Mutating a nanobody against acyl-coenzyme A thioesterase 13

The starting design was a 119-residue nanobody set against acyl-coenzyme A thioesterase 13 from Mycenaceae. All structures and binding changes described here were computed, and none was observed in an experiment.

Target: MHLSPSIAPNIRDAVSNFRGLYGADPIPSGSGFGDAIFARLLVTEASVSQDTDSGRVSGRLVAEIDVEHDMLNGMGNVQGGCTSTLIDIGSTLCFMAAYNGTHVSQSLNVVYHSPATLGDKLRIISTTLSIGTRVITARTEIWNATRHRLAASGVHIKMTPTGGASRL

Starting nanobody: QVQLQESGGGLVQAGGSLRLSCAASGTISSSINMGWYRQAPGKQREWVAGILGHGVTVYADFVKGRFTISRDNAKNTVFLQMNSLKPEDTAVYYCNRIPLDDGDDNFPWGKGTQVTVSS

Structure prediction before any mutation:
């Protein structure tokens, strides 16, 4: 994964630690699911914004990737599972910019709008919708920048591991 | 119950610097987002700066470039380095946690620390 130098240094640090936040039992880099795709990802924008009165935070992240052979189904289109993985990655990176903590995926809803093919450039746009104590939600849109079409959209809900009693 | 005590305020000339400290009487989890707020006479308390549990910092538009928030989790302390101070920065400054969207429980507010910037 490559990060634009225009991104604030502390946000770049938070986002670049993606693999380090998940593993109690680390797998070798480059051998995990989606690692070849993650390695090619270019993060062009990452920012945190605030409500003027409370300072509550939200995140935005934009990434780009070119469609290569390892993303295709047998018909030459980006496989739906690859699209879902890009939404998972994009939304998770967005959370990492705006939130501290371990999360597991609870729900990933994806709608496929149009195909993408070899050599197409994808723009992956993620925003946080809500950052709560137990539940965090983000929206991701994938645009086919080559064809100027919406390729997919999704909502990713992540939750903290069991800890509701901590409110006491 | 966490209790917060702000210090480091004072009288300073425009263009000067101050470093505010916020000490907590109890342990604050490193995962809790912390912030600085200020209240000028006759105005509502407003957010100034925030530091997230993983060290990401966020600043209100009016203070970007002049103030730096930091924290020392081992000492349960949050800091605000204030440079290039202006008369409009005159206020009582407070620290507290930054609430999440589903959790609005601030700690009890401290007394704050007065910052006065003379022209």
């Amino acid at each position: 994964m490559h990060l634009s130098p225009s991104i604030a240094p502390n946000i770049r640090d938070a986002v670049s630690n993606f693999r380090g936040l998940y593993g109690a039992d680390p797998i070798p880099s480059g051998s995990g699911f989606g690692d070849a795709i993650f390695a090619r990802l270019l993060v062009t924008e990452a920012s945190v914004s605030q409500d003027t009165d409370s300072g509550r935070v939200s995140g935005r992240l934009v990434a780009e990737i070119d469609v290569e052979h390892d993303m295709l189904n047998g018909m030459g289109n980006v496989q739906g599972g690859c699209t879902s993985t890009l939404i998972d990655i994009g939304s998770t990176l967005c959370f990492m910019a705006a939130y501290n903590g371990t999360h597991v995926s609870q729900s990933l809803n994806v709608v496929y709008h149009s195909p993408a093919t070899l050599g197409d450039k994808l723009r992956i746009i993620s925003t946080t919708l809500s950052i709560g104590t137990r539940v965090i939600t983000a929206r991701t849109e994938i645009w086919n920048a080559t064809r100027h079409r919406l390729a997919a959209s999704g909502v990713h809900i992540k939750m903290t591991p069991t800890g509701g009693a901590s409110r006491l | 119950q966490v209790q917060l005590q702000e210090s480091g305020g004072g009288l300073v000339q425009a263009g000067g610097s101050l470093r505010l400290s916020c000490a907590a009487s109890g342990t604050i989890s490193s995962s809790i987002n912390m912030g600085w707020y200020r209240q000028a006479p006759g105005k509502q308390r407003e957010w100034v700066a925030g530091i997230l549990g993983h060290g990401v910092t966020v600043y209100a538009d009016f203070v970007k470039g002049r103030f730096t928030i930091s924290r020392d989790n081992a000492k349960n302390t949050v800091f605000l380095q204030m440079n290039s101070l202006k008369p409009e920065d005159t206020a009582v400054y407070y620290c507290n946690r930054i609430p999440l969207d589903d959790g609005d429980d601030n700690f009890p507010w401290g007394k704050g620390t007065q910052v006065t910037v003379s022209s």

Residues are numbered sequentially along each chain, without an antibody scheme. In the nanobody's CDR2, Leu52, His54, Val56 and Val58 lay against a largely nonpolar target surface that included Ile11, Ala14, Val48, Val57 and Ala98. In CDR3, Leu100, Asp101 and Asp102 followed the target's strand and loop from Ser130 to Thr133. Each round mutated the best design so far, called the parent sequence.

Round 1 combined G53V and H54N in CDR2. Gly53 had grazed the target's Asn100, while His54 touched its Ala14 and Asn100 and hydrogen-bonded to its Met96 backbone. The variant was predicted to outperform the parent sequence and replaced it. Val53 still only grazed Asn100, but Asn54 bonded to the backbone of the target's Met96, Ala97 and Tyr99. A compact amide plausibly suits this helix end, although the mutations were not separated.

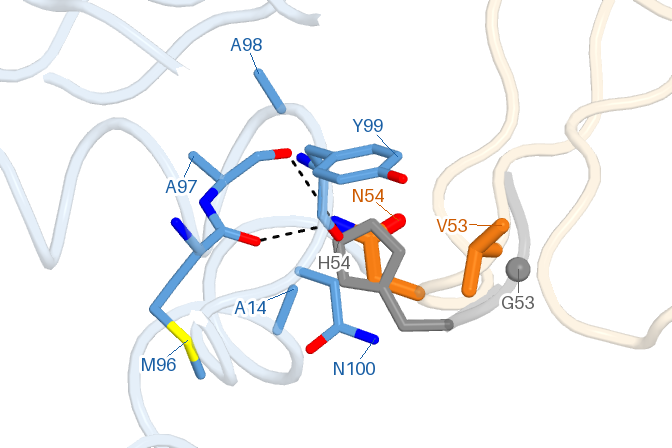
G53V and H54N near the target's Ala14 and Met96 to Asn100, with old side chains gray, new ones orange and target residues blue. Dashes in these pictures mark polar contacts in a single prediction; the text follows the consensus of the predictions, so the two can differ.

Round 2 made L100F and D102S in CDR3. Leu100 had packed against the target's Tyr99 and Ile131 to Thr133, and Asp102 had hydrogen-bonded to Thr133. With these mutations, predicted binding came out far weaker than for the parent sequence. No reliable pose emerged. The ring may have been too bulky, or serine too short to replace the carboxylate.

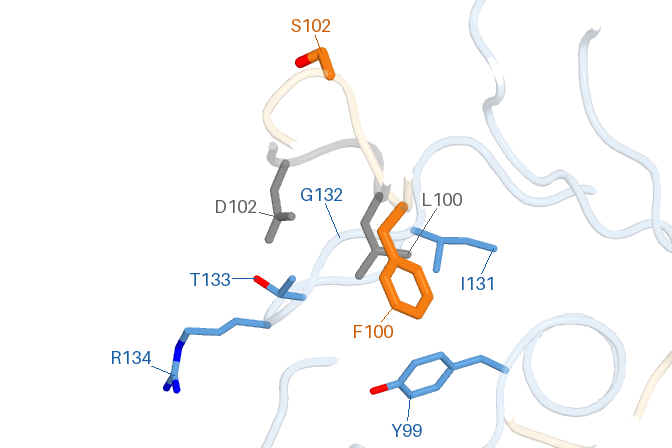
L100F and D102S beside the target's Tyr99 and Ile131 to Arg134.

Round 3 tried P99M, replacing a CDR3 proline that rested on the target's Arg56. The modelled interaction was severely undermined, and the nanobody could not be placed with confidence. Proline restricts the backbone, so it may have held the neighbouring contact residues in position.

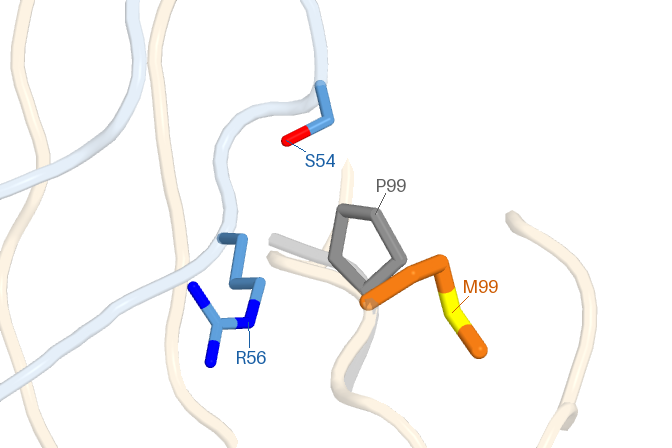
P99M with the target's Ser54 and Arg56.

Round 4 introduced I32D in CDR1, where Ile32 had no lasting contact with the target. The computed verdict was strongly destabilizing for binding. The pose became uncertain, which the contacts did not explain.

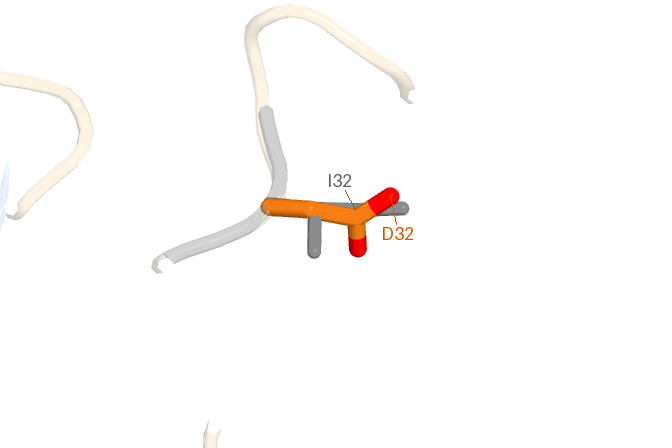
I32D, with no target residue close enough to be drawn.

Round 5 made D104T in CDR3, where Asp104 had brushed the target's Arg56. The expected effect on affinity was beneficial, and the mutation was carried forward. Thr104 only skimmed the target's Thr133, but the nanobody's Val53 now packed on the target's Asn100, Pro99 met Ser54, and the Leu100 backbone bonded to Arg56. The benefit seemed indirect, perhaps because an acid-rich loop settled better with less charge.

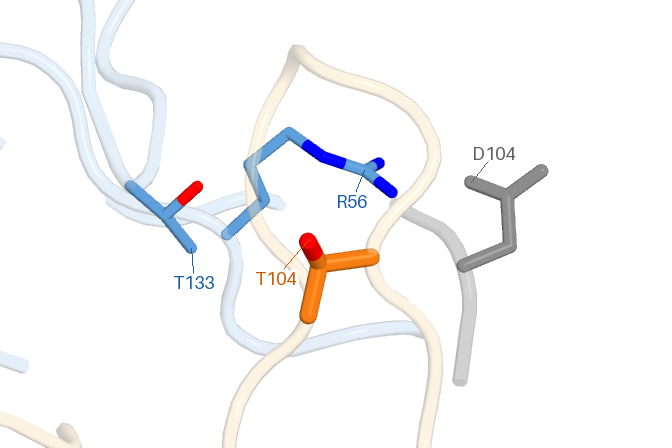
D104T with the target's Arg56 and Thr133.

Round 6 tested L52V, shortening a CDR2 side chain that lay against the target's Val57. In the prediction, the variant fell far behind the parent sequence. It had no dependable pose, suggesting that leucine's extra reach was needed to fill this nonpolar spot.

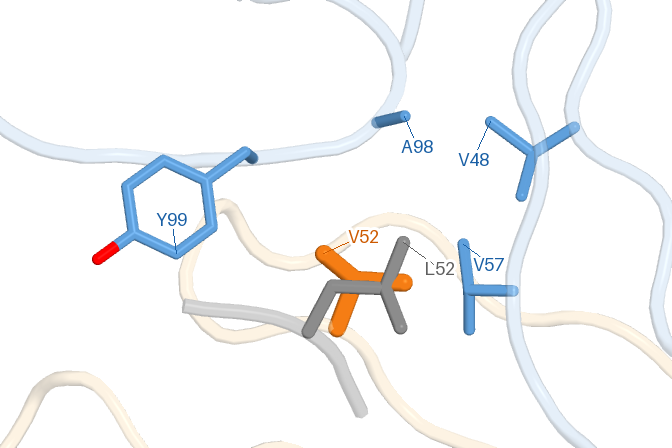
L52V among the target's Val48, Val57, Ala98 and Tyr99.

Round 7 made L100N. Leu100 had packed along the target's Ile131 to Thr133 while bonding to Arg56 through its backbone. With L100N, computed binding was much weaker, and no convincing arrangement was found. Asparagine is close to leucine in size but polar, so the site probably needed a hydrophobic side chain.

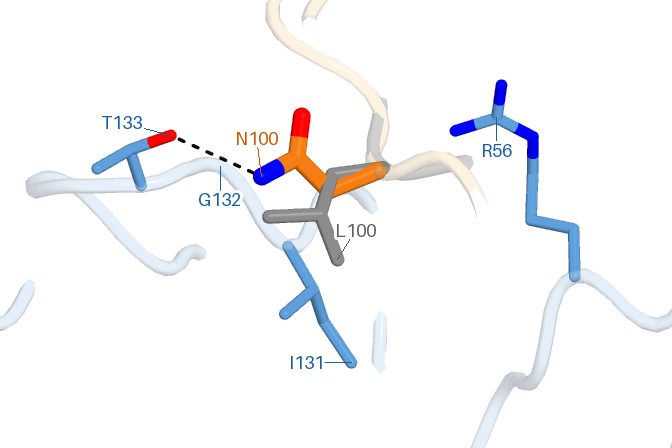
L100N with the target's Arg56 and Ile131 to Thr133.

Round 8 paired N54Y with V56Y. Asn54 had bonded to the target's backbone at Met96, Ala97 and Tyr99, and Val56 had touched its Asn10 and Ile11. The predicted interaction was badly weakened. Tyr54 lay against the target's Asn100 without those bonds, Tyr56 added contact with its Val48, and the nanobody's Thr57 lost a hydrogen bond to Asn10. The large rings probably gave up polar anchoring that their packing could not repay.

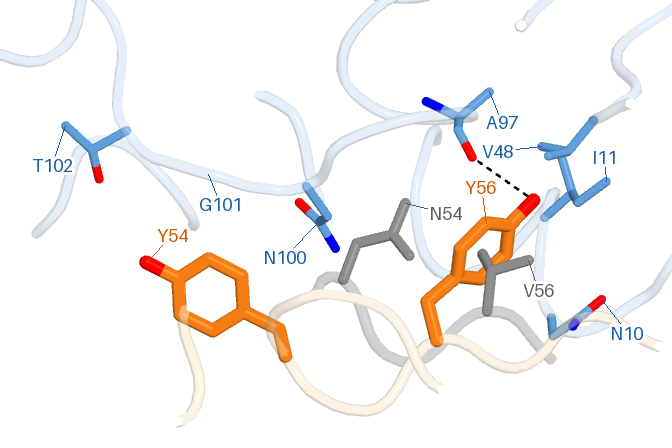
N54Y and V56Y near the target's Asn10, Ile11, Val48, Ala97 and Asn100.

Round 9 combined S31L in CDR1 with N54I. Ser31 had lightly touched the target's Tyr99, and Asn54 held the backbone bonds just described. The pair was computed to be highly destabilizing for binding and left the pose unresolved. Isoleucine's side chain cannot form hydrogen bonds, a likely cause, though Leu31 may have contributed.

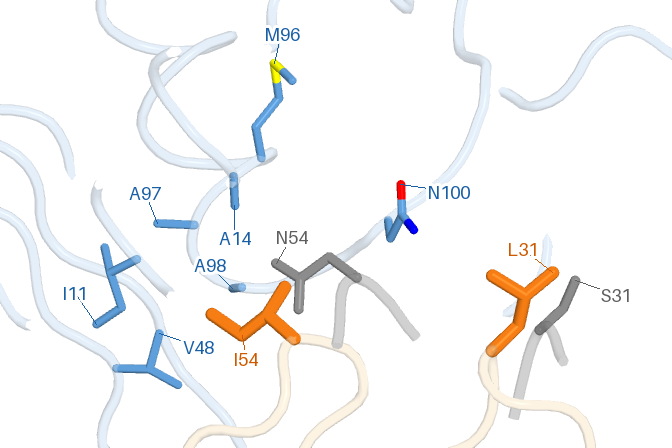
S31L and N54I, with the target's Ile11, Ala14, Val48 and Met96 to Ala98.

Round 10 made N54V alone, at the residue that also packed on the target's Ala14 and Tyr99. The predicted effect on affinity was very detrimental, with no trustworthy pose. Since valine is similarly small, this isolated change pointed to the amide's hydrogen bonding as what position 54 supplied.

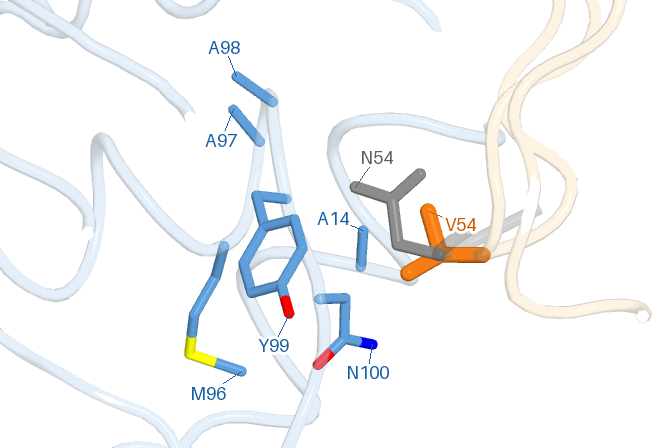
N54V facing the target's Ala14 and Met96 to Asn100.

Round 11 tried P99I, with Pro99 now resting on the target's Ser54. The variant was predicted to underperform the parent sequence by a wide margin and found no clear seat on the target. As with methionine, hydrophobic bulk apparently could not substitute for proline's hold on the backbone.

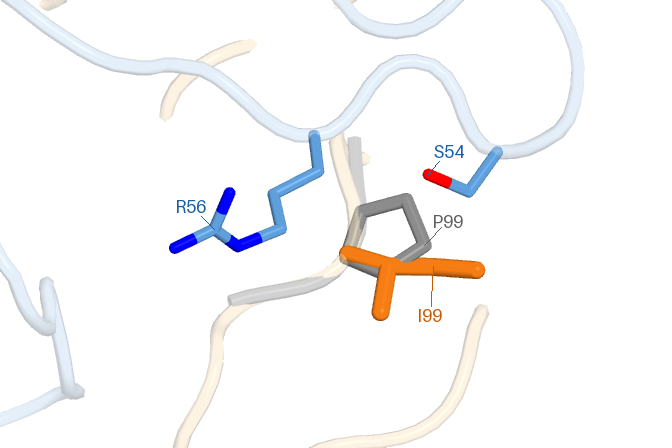
P99I with the target's Ser54 and Arg56.

Round 12 introduced S29W at a CDR1 position with no persistent target contact. With S29W, modelled binding came out about equal, and the parent sequence was retained. Trp29 also stayed out of the interface. Elsewhere, the nanobody's Trp47 and Tyr59 gained backbone bonds to the target while Val53, Thr57 and Val58 lost contacts, changes that may have cancelled.

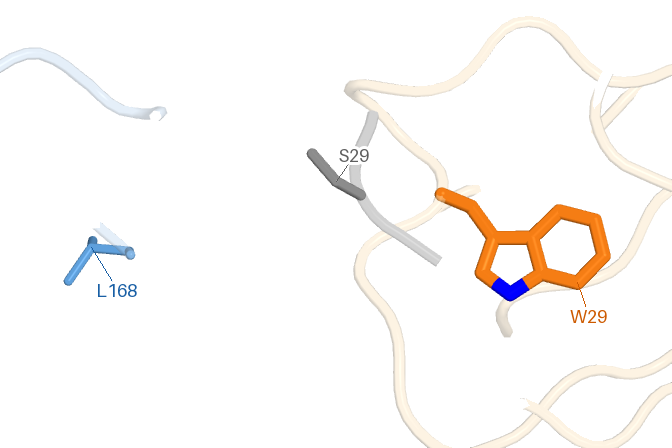
S29W with the target's Leu168.

Round 13 returned to I32D, now in a parent sequence carrying D104T, with Ile32 still making no steady contact. The predicted interaction was reinforced, and the mutation was kept. Asp32 made no steady contact either, but the nanobody's Ser31 gained packing on the target's Thr133, and Asn33 and Leu100 on its Tyr99. CDR1 may have shifted into a better fit. The reversal from round 4 could reflect a dependence on Thr104 or variability in the prediction.

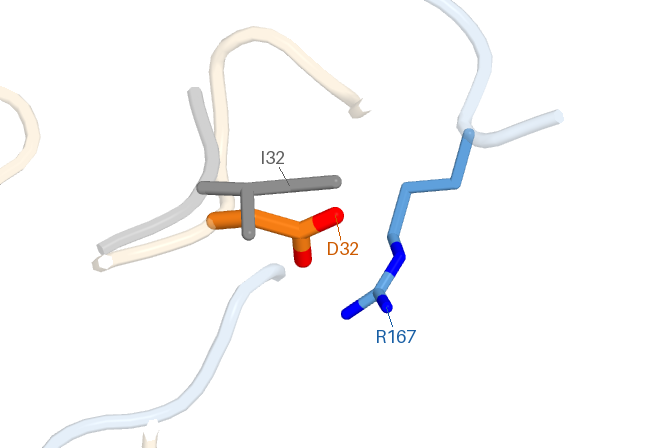
I32D with the target's Arg167.

Round 14 combined N33E and P99F. Asn33 had packed on the target's Tyr99, while Pro99 just reached its Ser54 and Arg56. The computed verdict was sharply destabilizing for binding, and no credible pose remained. This fitted the earlier proline replacements, so the glutamate's own effect could not be judged.

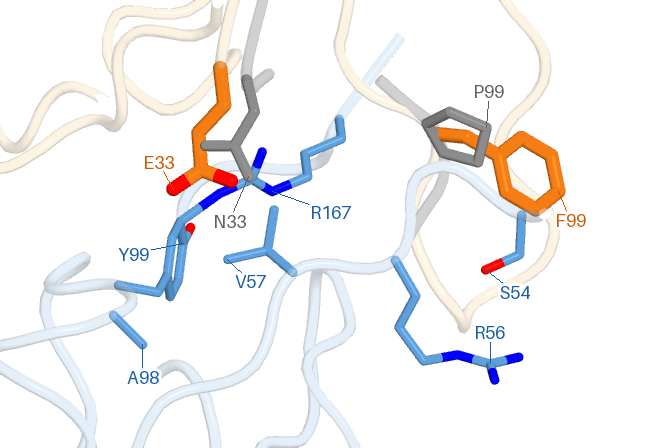
N33E and P99F near the target's Ser54, Arg56, Val57, Ala98 and Tyr99.

Round 15 made I98H and D101H in CDR3. Ile98 had lain against the target's Gly55, and Asp101 had formed a salt bridge with its Arg56 and hydrogen bonds with its Ile131 backbone. The expected effect on affinity was strongly detrimental. His98 added a bond to the Gly55 backbone, and His101 kept the Ile131 bonds, but the salt bridge vanished, as did target contacts from the nanobody's Ser31 and Tyr37. Losing the charge pair was a plausible cause, though neither mutation was tested alone.

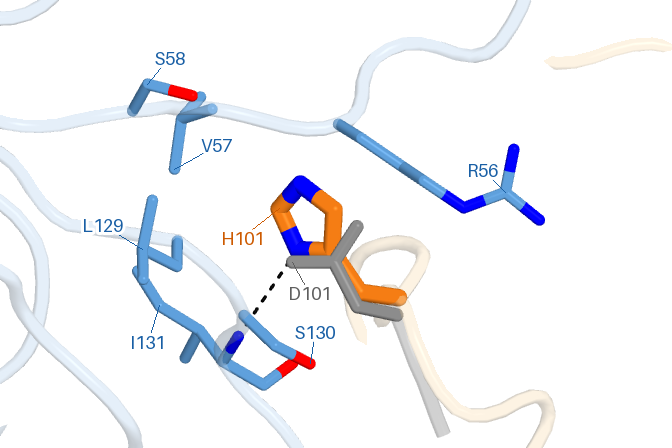
D101H beside the target's Arg56 to Ser58 and Leu129 to Ile131.

The best design was that of round 13, carrying I32D, G53V, H54N and D104T. It was predicted to bind far better than the starting design, with moderate confidence in its interface.

Final nanobody: QVQLQESGGGLVQAGGSLRLSCAASGTISSSDNMGWYRQAPGKQREWVAGILVNGVTVYADFVKGRFTISRDNAKNTVFLQMNSLKPEDTAVYYCNRIPLDDGTDNFPWGKGTQVTVSS

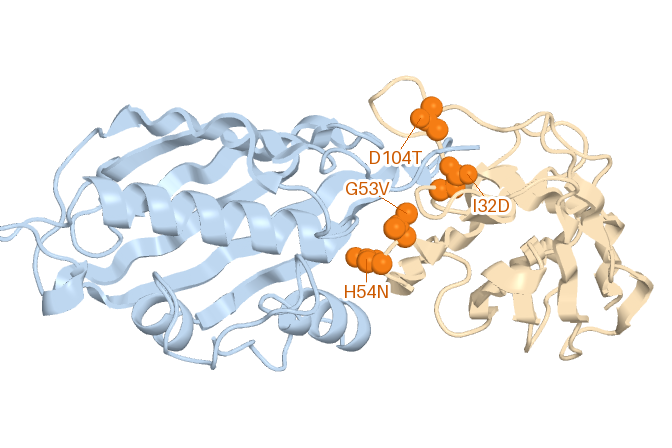
The final complex, with the target pale blue, the nanobody pale orange and side chains that differ from the start as orange spheres.

For this target, the predictions favored a binder anchored through CDR2 and CDR3. In CDR2 they favored leucine at 52 against the target's Val57, and a small hydrogen-bonding amide at 54 for its backbone around Met96 to Tyr99, with valines retained at 53, 56 and 58. In CDR3 they favored proline at 99 and leucine at 100. Aspartates at 101 and 102, facing the target's Arg56 and Thr133, also looked worth keeping, though they were changed only in pairs with other positions. Threonine at 104 and, alongside it, aspartate at 32 appeared to help indirectly. The predictions argued against shortening Leu52, putting nonpolar or bulky groups at 54, replacing Pro99, or making position 100 polar.